# Design review: a three-helix minibinder against SarZ

The starting design was a 67-residue minibinder modelled against SarZ, a helix-turn-helix transcriptional regulator from Bacillota.

Target sequence: MNNKEMAKQLFMLVGLMQREPIKKMQKISQGEMAMLGFLTYEKSETNPKELSERFNLSTARVANTLNSLERKEYIKRVHDSFDRRKVMVYITEKGKEVFTETEKEALNEFSKLLSYLGENDSLCLLKIVDKIEAFYSQK

Starting binder: PLWLFWLAQAQAEDVFEQAEREEGDPEEIARRAFRTLTERNAGDPRLTLLVRLAGTGLAAELARRRS

Folding the sequences together gives this model.
């Protein structure tokens, strides 16, 4: 099998992984998970401008995502007492719990895949991923 | 961190959402969207890898839906 045929197979495999599986859970979007993760691991507070700039997401997508998270009570928005135009975004305890449970579910699915592959193949996969990361780091 | 995976997917969806509305050659549209997505993300090698994977998947899906 030549590189062009292998590239086609990888392209198709990645596309299949983008399908909407049942585990995607209609409750939480990719953008919602990214924002909850940022608030959990990087900064406990932020603002919409920082999210749009740091995440390279349109302001419309950030606004819609924050509205959805607030309706779900996963975040809260607090106006600055001196400047009401300044809004700070905070993760709630409920939001942290939902993020960690979803993260745990995702790790469990990867763990099942690694168990299927076996230890030797799993370690080889990690070595391959390291090489791919190094390829994109070259400047 | 693992949340970078979800960030990469969200960025790709943001870019390709607009591409799905464009008329023309689906392969050309997908290539432009992919270039836009990858040009936004400089500096972080792990995010760069994840973004390229997400973009590849969405480009394949776009081409498949229109053929």
């Amino acid at each position: 099998m030549n590189n062009k045929e292998m590239a086609k197979q990888l392209f198709m495999l990645v596309g299949l992984m983008q399908r909407e599986p049942i585990k995607k859970m209609q409750k939480i979007s990719q953008g919602e998970m990214a924002m909850l993760g940022f608030l959990t691991y990087e900064k406990s507070e932020t603002n919409p401008k920082e999210l749009s700039e740091r995440f390279n997401l349109s302001t419309a997508r950030v606004a819609n995502t924050l509205n959805s998270l607030e309706r779900k009570e996963y975040i809260k928005r607090v106006h600055d007492s001196f400047d009401r135009r300044k809004v700070m975004v905070y993760i709630t305890e409920k939001g942290k719990e939902v993020f960690t449970e979803t993260e745990k579910e995702a790790l469990n699915e990867f763990s099942k895949l690694l168990s299927y592959l076996g230890e030797n193949d799993s370690l080889c996969l990690l070595k391959i991923v390291d090489k791919i990361e190094a390829f994109y780091s070259q400047k | 961190p693992l949340w970078l995976f979800w960030l990469a997917q969200a960025q790709a969806e943001d870019v390709f959402e607009q591409a799905e509305r464009e008329e023309g050659d689906p392969e050309e549209i997908a290539r432009r969207a992919f270039r836009t997505l990858t040009e936004r993300n400089a500096g972080d090698p792990r995010l760069t890898l994840l973004v390229r994977l997400a973009g590849t998947g969405l480009a394949a899906e776009l081409a498949r839906r229109r053929s």

The binder sat mainly on its first and third helices. Helix 1 placed Trp3 and Trp6 against a largely nonpolar target surface including Ala34, Phe38 and Phe99, then ran past the target loop from Asn56 to Ser58 and ended its contacts at Arg61. Helix 2 reached that loop through the binder's Arg40. Helix 3 stretched from the target's Ile132 and Tyr136 to its Phe11 and Val14.

All structures and outcomes here were computed rather than measured, with each mutation's effect inferred from predictions. Every trial modified the best design so far, called the template, which was replaced only when a variant was predicted to be better.

## 1. L7W

The binder's Leu7, in helix 1, rested against the target's Phe55. With tryptophan there, the binder was predicted to underperform the template. It could not be placed reliably, so the new contacts were unknown, but the indole may have been too bulky for the space.

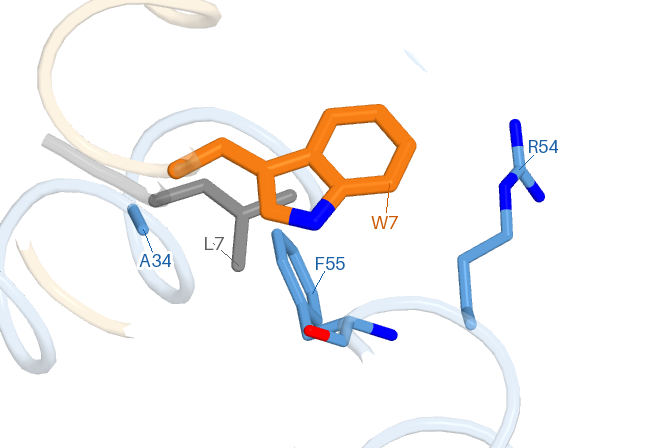
L7W near target Ala34, Arg54 and Phe55, with the old side chain gray, the new one orange and target residues blue. In every panel, a dashed line is a polar contact in that particular model; a bond that most other predictions lack is treated as absent in the text.

## 2. A10K

Ala10 of helix 1 lay against the target's Gln30. Carrying A10K, the binder formed a weaker predicted interaction than the template and had no dependable pose. A long, charged side chain probably fitted poorly where a methyl group had sufficed.

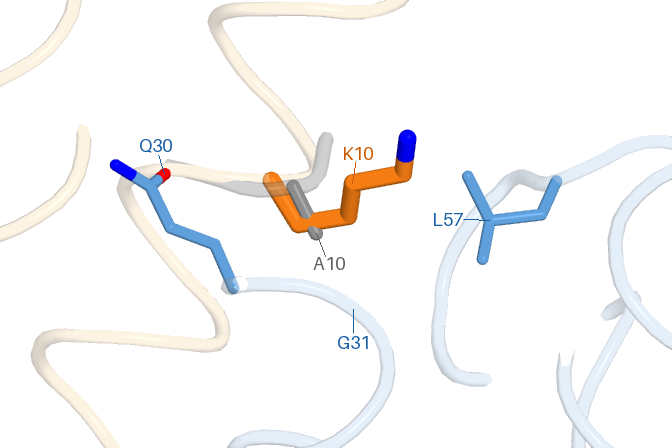
A10K beside target Gln30, Gly31 and Leu57.

## 3. W6M

The binder's Trp6 spanned the target's Gln30, Met33, Ala34, Phe99, Glu103 and Ala106. Predicted affinity for W6M was lower than the template's, and its placement was uncertain. Methionine, though hydrophobic, presumably could not cover the same surface as a broad, rigid ring.

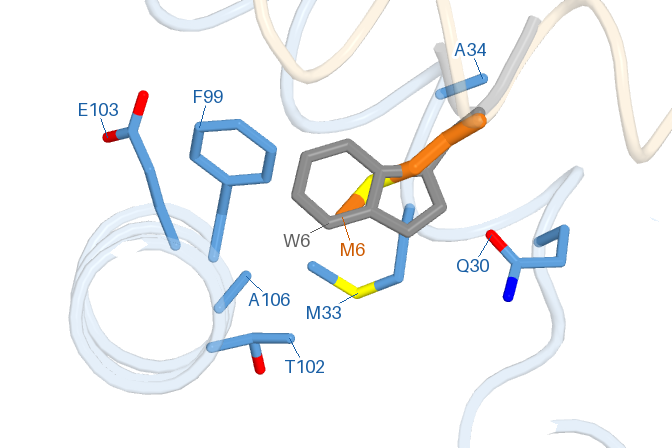
W6M among target Gln30, Met33, Ala34, Phe99, Glu103 and Ala106.

## 4. E13D + R40K

The binder's Glu13 grazed the target's Gln30 and Arg61, while its Arg40 touched and hydrogen-bonded to target Asn56. The variant was predicted to bind about as strongly as the template, which was retained. Lys40 kept the contact but lost the hydrogen bonds, and the backbone of Asp13 gained one to Arg61. Either these interactions mattered little or the changes cancelled.

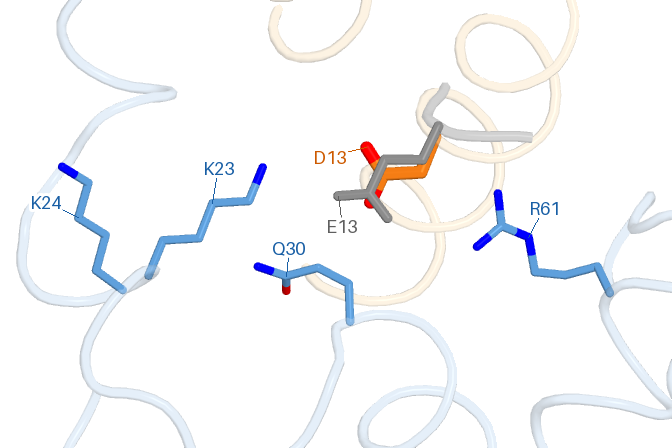
E13D near target Lys23, Lys24, Gln30 and Arg61.

## 5. D14A

Asp14 of helix 1 touched the target's Leu57, hydrogen-bonded to Ser58 and its backbone, and formed a salt bridge with Arg61. With alanine, the binder was predicted to perform like the template, which stayed. Ala14 touched only Arg61, and the binder's Arg40 lost a bond to the backbone of target Asn56. Aspartate's polar bonds may have barely repaid the cost of shedding water.

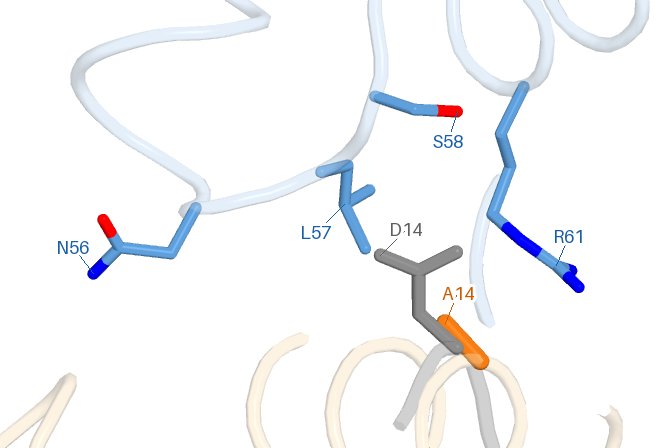
D14A beside target Asn56, Leu57, Ser58 and Arg61.

## 6. D14E

The same Asp14, facing the target's Leu57, Ser58 and Arg61, was lengthened by a methylene. Carrying D14E, the binder formed a stronger predicted interaction and became the template. Glu14 kept the Ser58 hydrogen bonds and still touched Leu57 and Arg61, though without the salt bridge. The binder's Glu13 gained contact with target Gln30, while its Gln11 eased away from Phe55. Glutamate may have reached the loop with less strain, and it also suits a helix better.

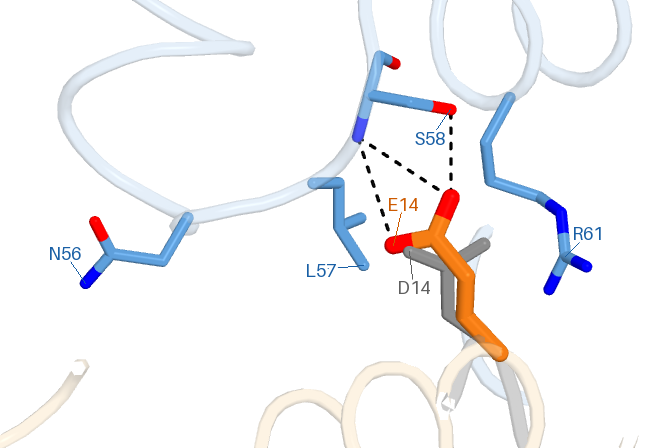
D14E beside target Asn56, Leu57, Ser58 and Arg61.

## 7. L7F + A10L

The binder's Leu7 and Ala10, a helical turn apart, met the target's Phe55 and Gln30 respectively. Predicted affinity with both enlarged was far lower than the template's, and no reliable complex emerged. Crowding along helix 1 was plausible, though neither mutation could be blamed alone.

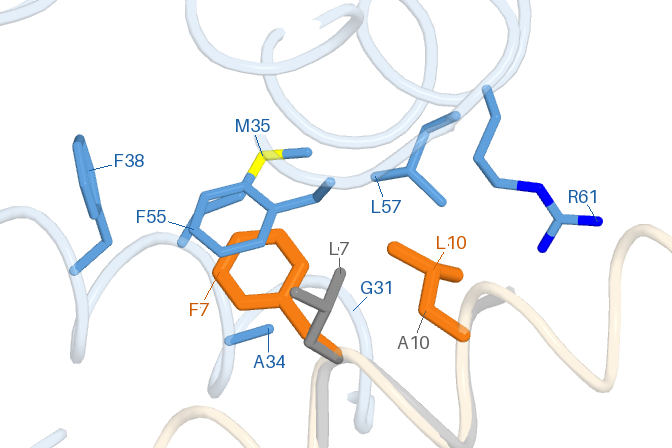
L7F + A10L near target Gly31, Ala34, Phe55 and Leu57.

## 8. G57V + A60K

In helix 3, Gly57 skimmed the target's Gly15 and Gln18, and Ala60 rested on its Phe11. This variant was predicted to bind more weakly than the template, with no clear docking position. Larger side chains at either site may have held the helix away from the target.

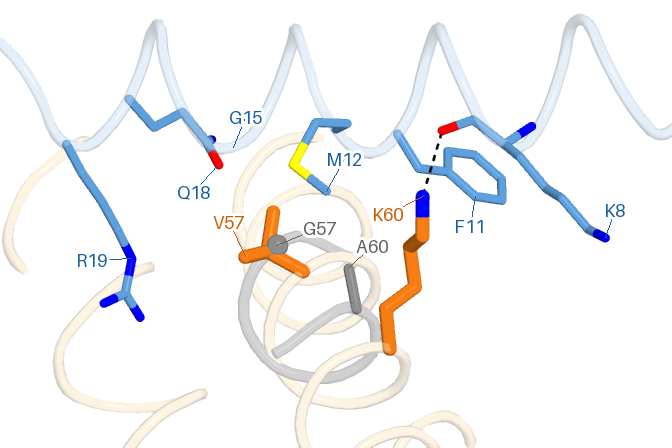
G57V + A60K near target Phe11, Gly15, Gln18 and Arg19.

## 9. L2F + E17D + L53I + A54D

The binder's Leu2 touched the target's Glu103 and Leu107, and its Glu17 paired with target Arg61. In helix 3, the Leu53 backbone hydrogen-bonded to target Gln18, which Ala54 only brushed. The variant was predicted to underperform the template by a wide margin and lacked a trustworthy pose. Shortening Glu17 might have broken its salt bridge, but the four mutations could not be separated.

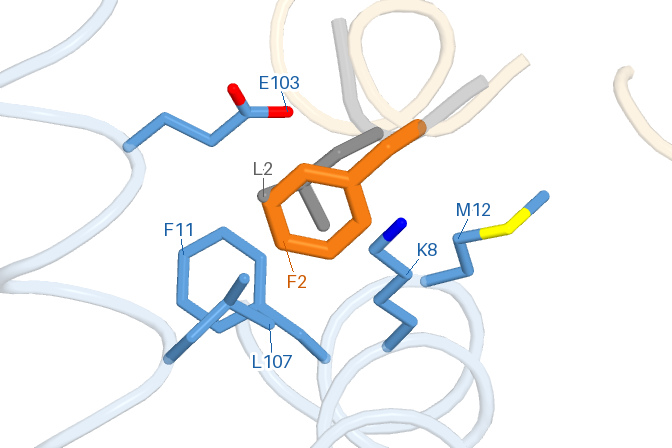
L2F near target Phe11, Glu103 and Leu107.

## 10. E17W

Glu17 of helix 1 formed a salt bridge with the target's Arg61. Carrying E17W, the binder made a weaker predicted interaction than the template and could not be positioned with confidence. Tryptophan can stack against arginine, but here it apparently did not replace the charge pair.

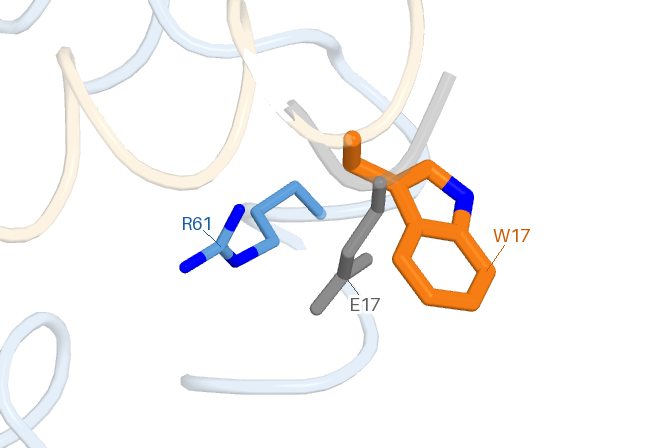
E17W beside target Arg61.

## 11. L7Q + E14D

The binder's Leu7 contacted the target's Phe55, and its Glu14 engaged Leu57, Ser58 and Arg61. Predicted affinity fell far below the template's, leaving the binding geometry unresolved. Returning to aspartate undid the change from trial 6, and a polar glutamine against Phe55 probably added to the cost.

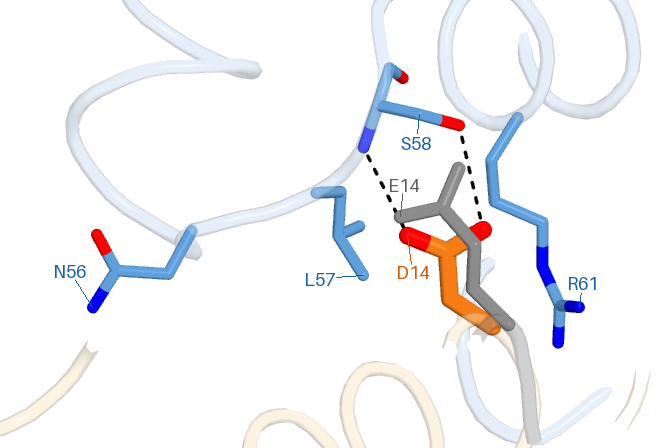
E14D beside target Asn56, Leu57, Ser58 and Arg61.

## 12. Q11E + P45D

Gln11 of helix 1 hydrogen-bonded to the backbone of the target's Phe55, while Pro45 of helix 3 lightly touched target Ser137. The variant was predicted to bind much more weakly than the template and had no dependable pose. Glutamate cannot donate a side-chain hydrogen bond to a backbone carbonyl, and Asp45 might have repelled the target's Glu133. Neither explanation was tested alone.

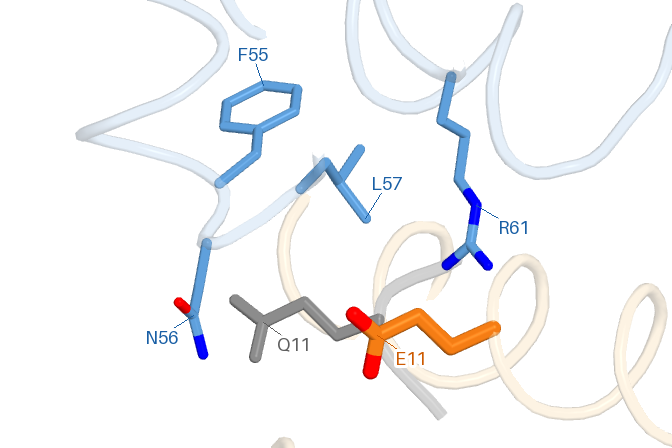
Q11E near target Phe55, Asn56, Leu57 and Arg61.

## 13. L2T + R35D

The binder's Leu2 lay against the target's Glu103 and Leu107, whereas Arg35 in helix 2 made no steady target contact. The variant was predicted to outperform the template and replaced it. Thr2 gave up Leu107 but hydrogen-bonded to Glu103, and Asp35 remained off the interface. The binder's Ala10, Thr48 and Leu49 gained contacts with target Leu57, Tyr136 and Ile132 respectively. A hydroxyl plausibly suited the acidic neighbour, although R35D could have contributed indirectly.

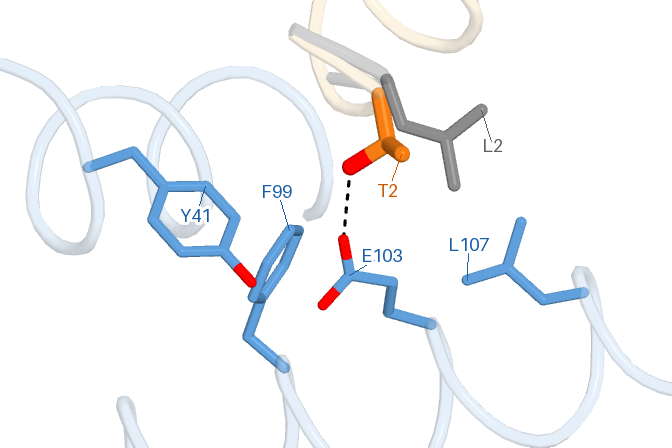
L2T near target Tyr41, Phe99, Glu103 and Leu107.

## 14. A10V + P45K + L53M + A54L

The binder's Ala10 touched the target's Gln30 and Leu57, and its Pro45 touched Glu133 and Ser137. Leu53 bonded through its backbone to target Gln18, which Ala54 grazed. Carrying these mutations, the binder formed a far weaker predicted interaction than the template.

Val10 met the target's Gly31, Leu57 and Arg61, Lys45 kept only Glu133, and Leu54 reached Gln18, but Met53 lost the backbone bond. The binder's Thr48 and Arg52 also lost interactions with target Tyr136, and its Thr56 left Val14. Helix 3 seemed to have been unseated, outweighing new polar bonds from helix 1.

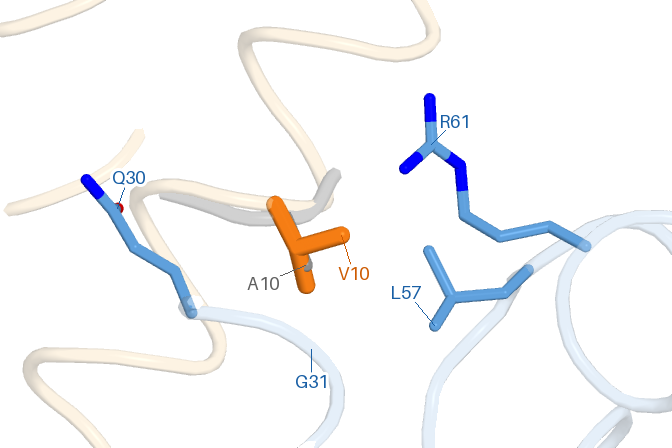
A10V among target Gln30, Gly31, Leu57 and Arg61.

## 15. E14R + L53M

The binder's Glu14 hydrogen-bonded to the target's Ser58 beside Leu57 and Arg61, and its Leu53 backbone bonded to target Gln18. Predicted affinity was far lower than the template's, with no credible placement. Arg14 would have brought a positive charge up to Arg61, a likely penalty, though L53M had also appeared in the preceding trial's large drop.

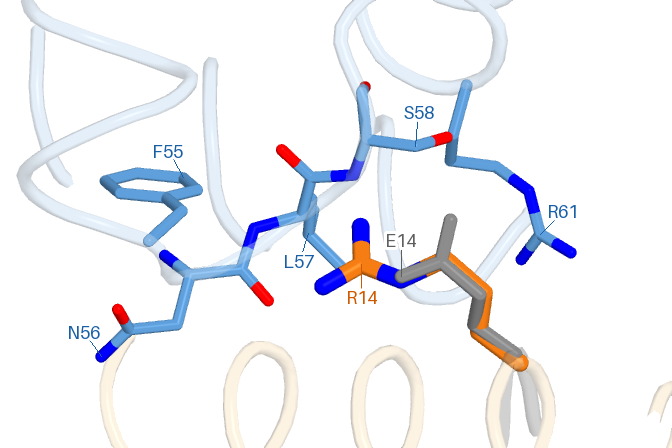
E14R, laid onto the earlier design's pose, beside target Phe55, Leu57, Ser58 and Arg61.

## 16. L4E + L49M

Leu4 of helix 1 had no steady target contact, while Leu49 of helix 3 sat against the target's Ile132 and Tyr136. The variant was predicted to bind more strongly and became the template. Met49 kept those partners and extended to Val129 and Glu133, while Glu4 stayed clear of the target. Methionine's flexible reach may have filled the patch better, but L4E could also have helped. The gain came despite the binder's Glu61 approaching the like-charged target Glu20.

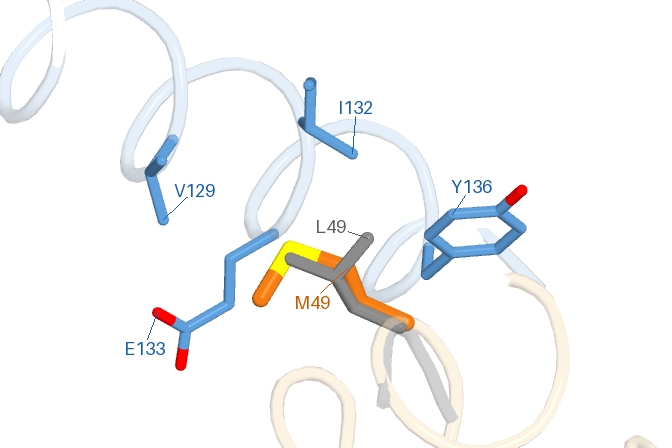
L49M among target Val129, Ile132, Glu133 and Tyr136.

## 17. E13N + E14V + T48V + M49L

The binder's Glu13 now paired with the target's Lys23 and touched Gln30, and its Glu14 bonded to Ser58. Thr48 and Met49 both met target Tyr136, with Met49 also covering Val129, Ile132 and Glu133. The variant was predicted to underperform the template severely, and its pose was uncertain. Removing both acids while shortening residue 49 may have loosened both helices, but individual effects were unknown.

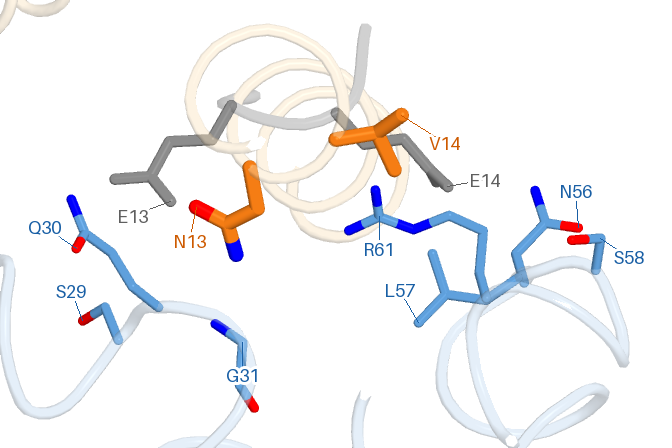
E14V + E13N near target Gln30, Leu57, Ser58 and Arg61.

## 18. L7F + E13R

The binder's Leu7 leaned on the target's Phe55, and its Glu13 met Lys23 and Gln30. Carrying both mutations, the binder formed a much weaker predicted interaction than the template and could not be docked reliably. Arginine could have turned attraction to Lys23 into repulsion, and a ring at position 7 may again have been too large.

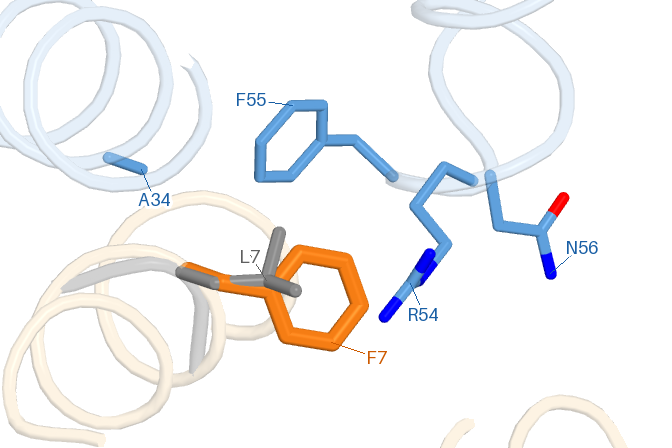
L7F near target Ala34, Arg54, Phe55 and Asn56.

## 19. L47M + L53F + T56I + A60S

In helix 3, Leu47 had no steady target contact and Leu53 only skimmed the target's Val14. Thr56 touched target Phe11 and Val14, and Ala60 touched Phe11. Predicted affinity was higher than the template's, and all four mutations were carried forward.

Phe53 settled against Val14, with its backbone hydrogen-bonded to target Gln18. Ile56 and Ser60 kept their predecessors' partners, Met47 stayed off the interface, and the binder's Glu61 no longer sat close to target Glu20. Fuller nonpolar coverage of Phe11 and Val14 was a likely reason, though no single mutation was isolated.

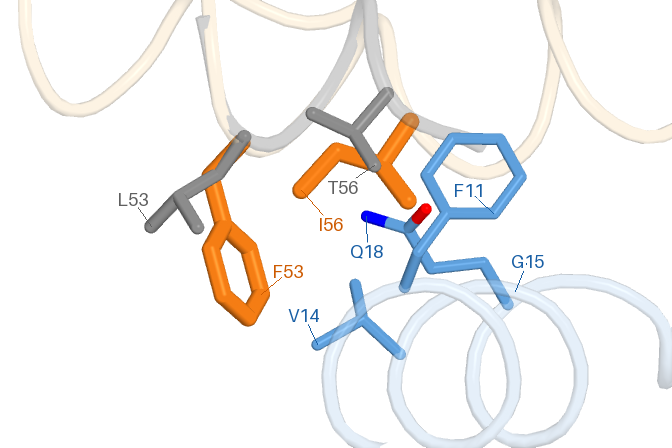
T56I + L53F beside target Phe11, Val14, Gly15 and Gln18.

## The best design

The variant from trial 19 was the best overall, predicted to be far better than the start and to form a confidently modelled interface. It carried L2T + L4E + D14E + R35D + L47M + L49M + L53F + T56I + A60S.

Final binder: PTWEFWLAQAQAEEVFEQAEREEGDPEEIARRAFDTLTERNAGDPRMTMLVRFAGIGLASELARRRS

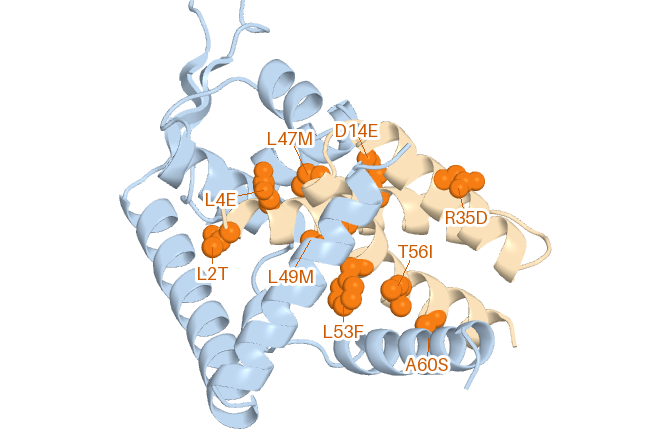
The final complex, with the target pale blue, the binder pale orange and side chains that differ from the start as orange spheres.

## What SarZ wants from a binder

On helix 1, the predictions favored tryptophan at position 6, over the target's Met33, Ala34 and Phe99. The binder's Trp3 covered target Phe38, Tyr41 and Phe55 but was never varied. Leucine at 7 and alanine at 10 were best left alone, since every variant replacing either fared worse, suggesting limited room.

Polar contacts flanked this core. The predictions favored glutamate at binder position 14, facing target Ser58, although alanine had matched the original aspartate. They also favored keeping Glu17 opposite target Arg61 and, less certainly, Gln11 at the Phe55 backbone and Thr2 beside Glu103.

On helix 3, the favored designs placed methionine at 49 against the target's Ile132 and Tyr136, and phenylalanine at 53 and isoleucine at 56 over its Val14 and Phe11, while keeping 57 and 60 small. These preferences all came from combined mutations. The predictions argued against crowding the small positions, trimming Trp6, or placing positive charge near the target's Lys23 and Arg61.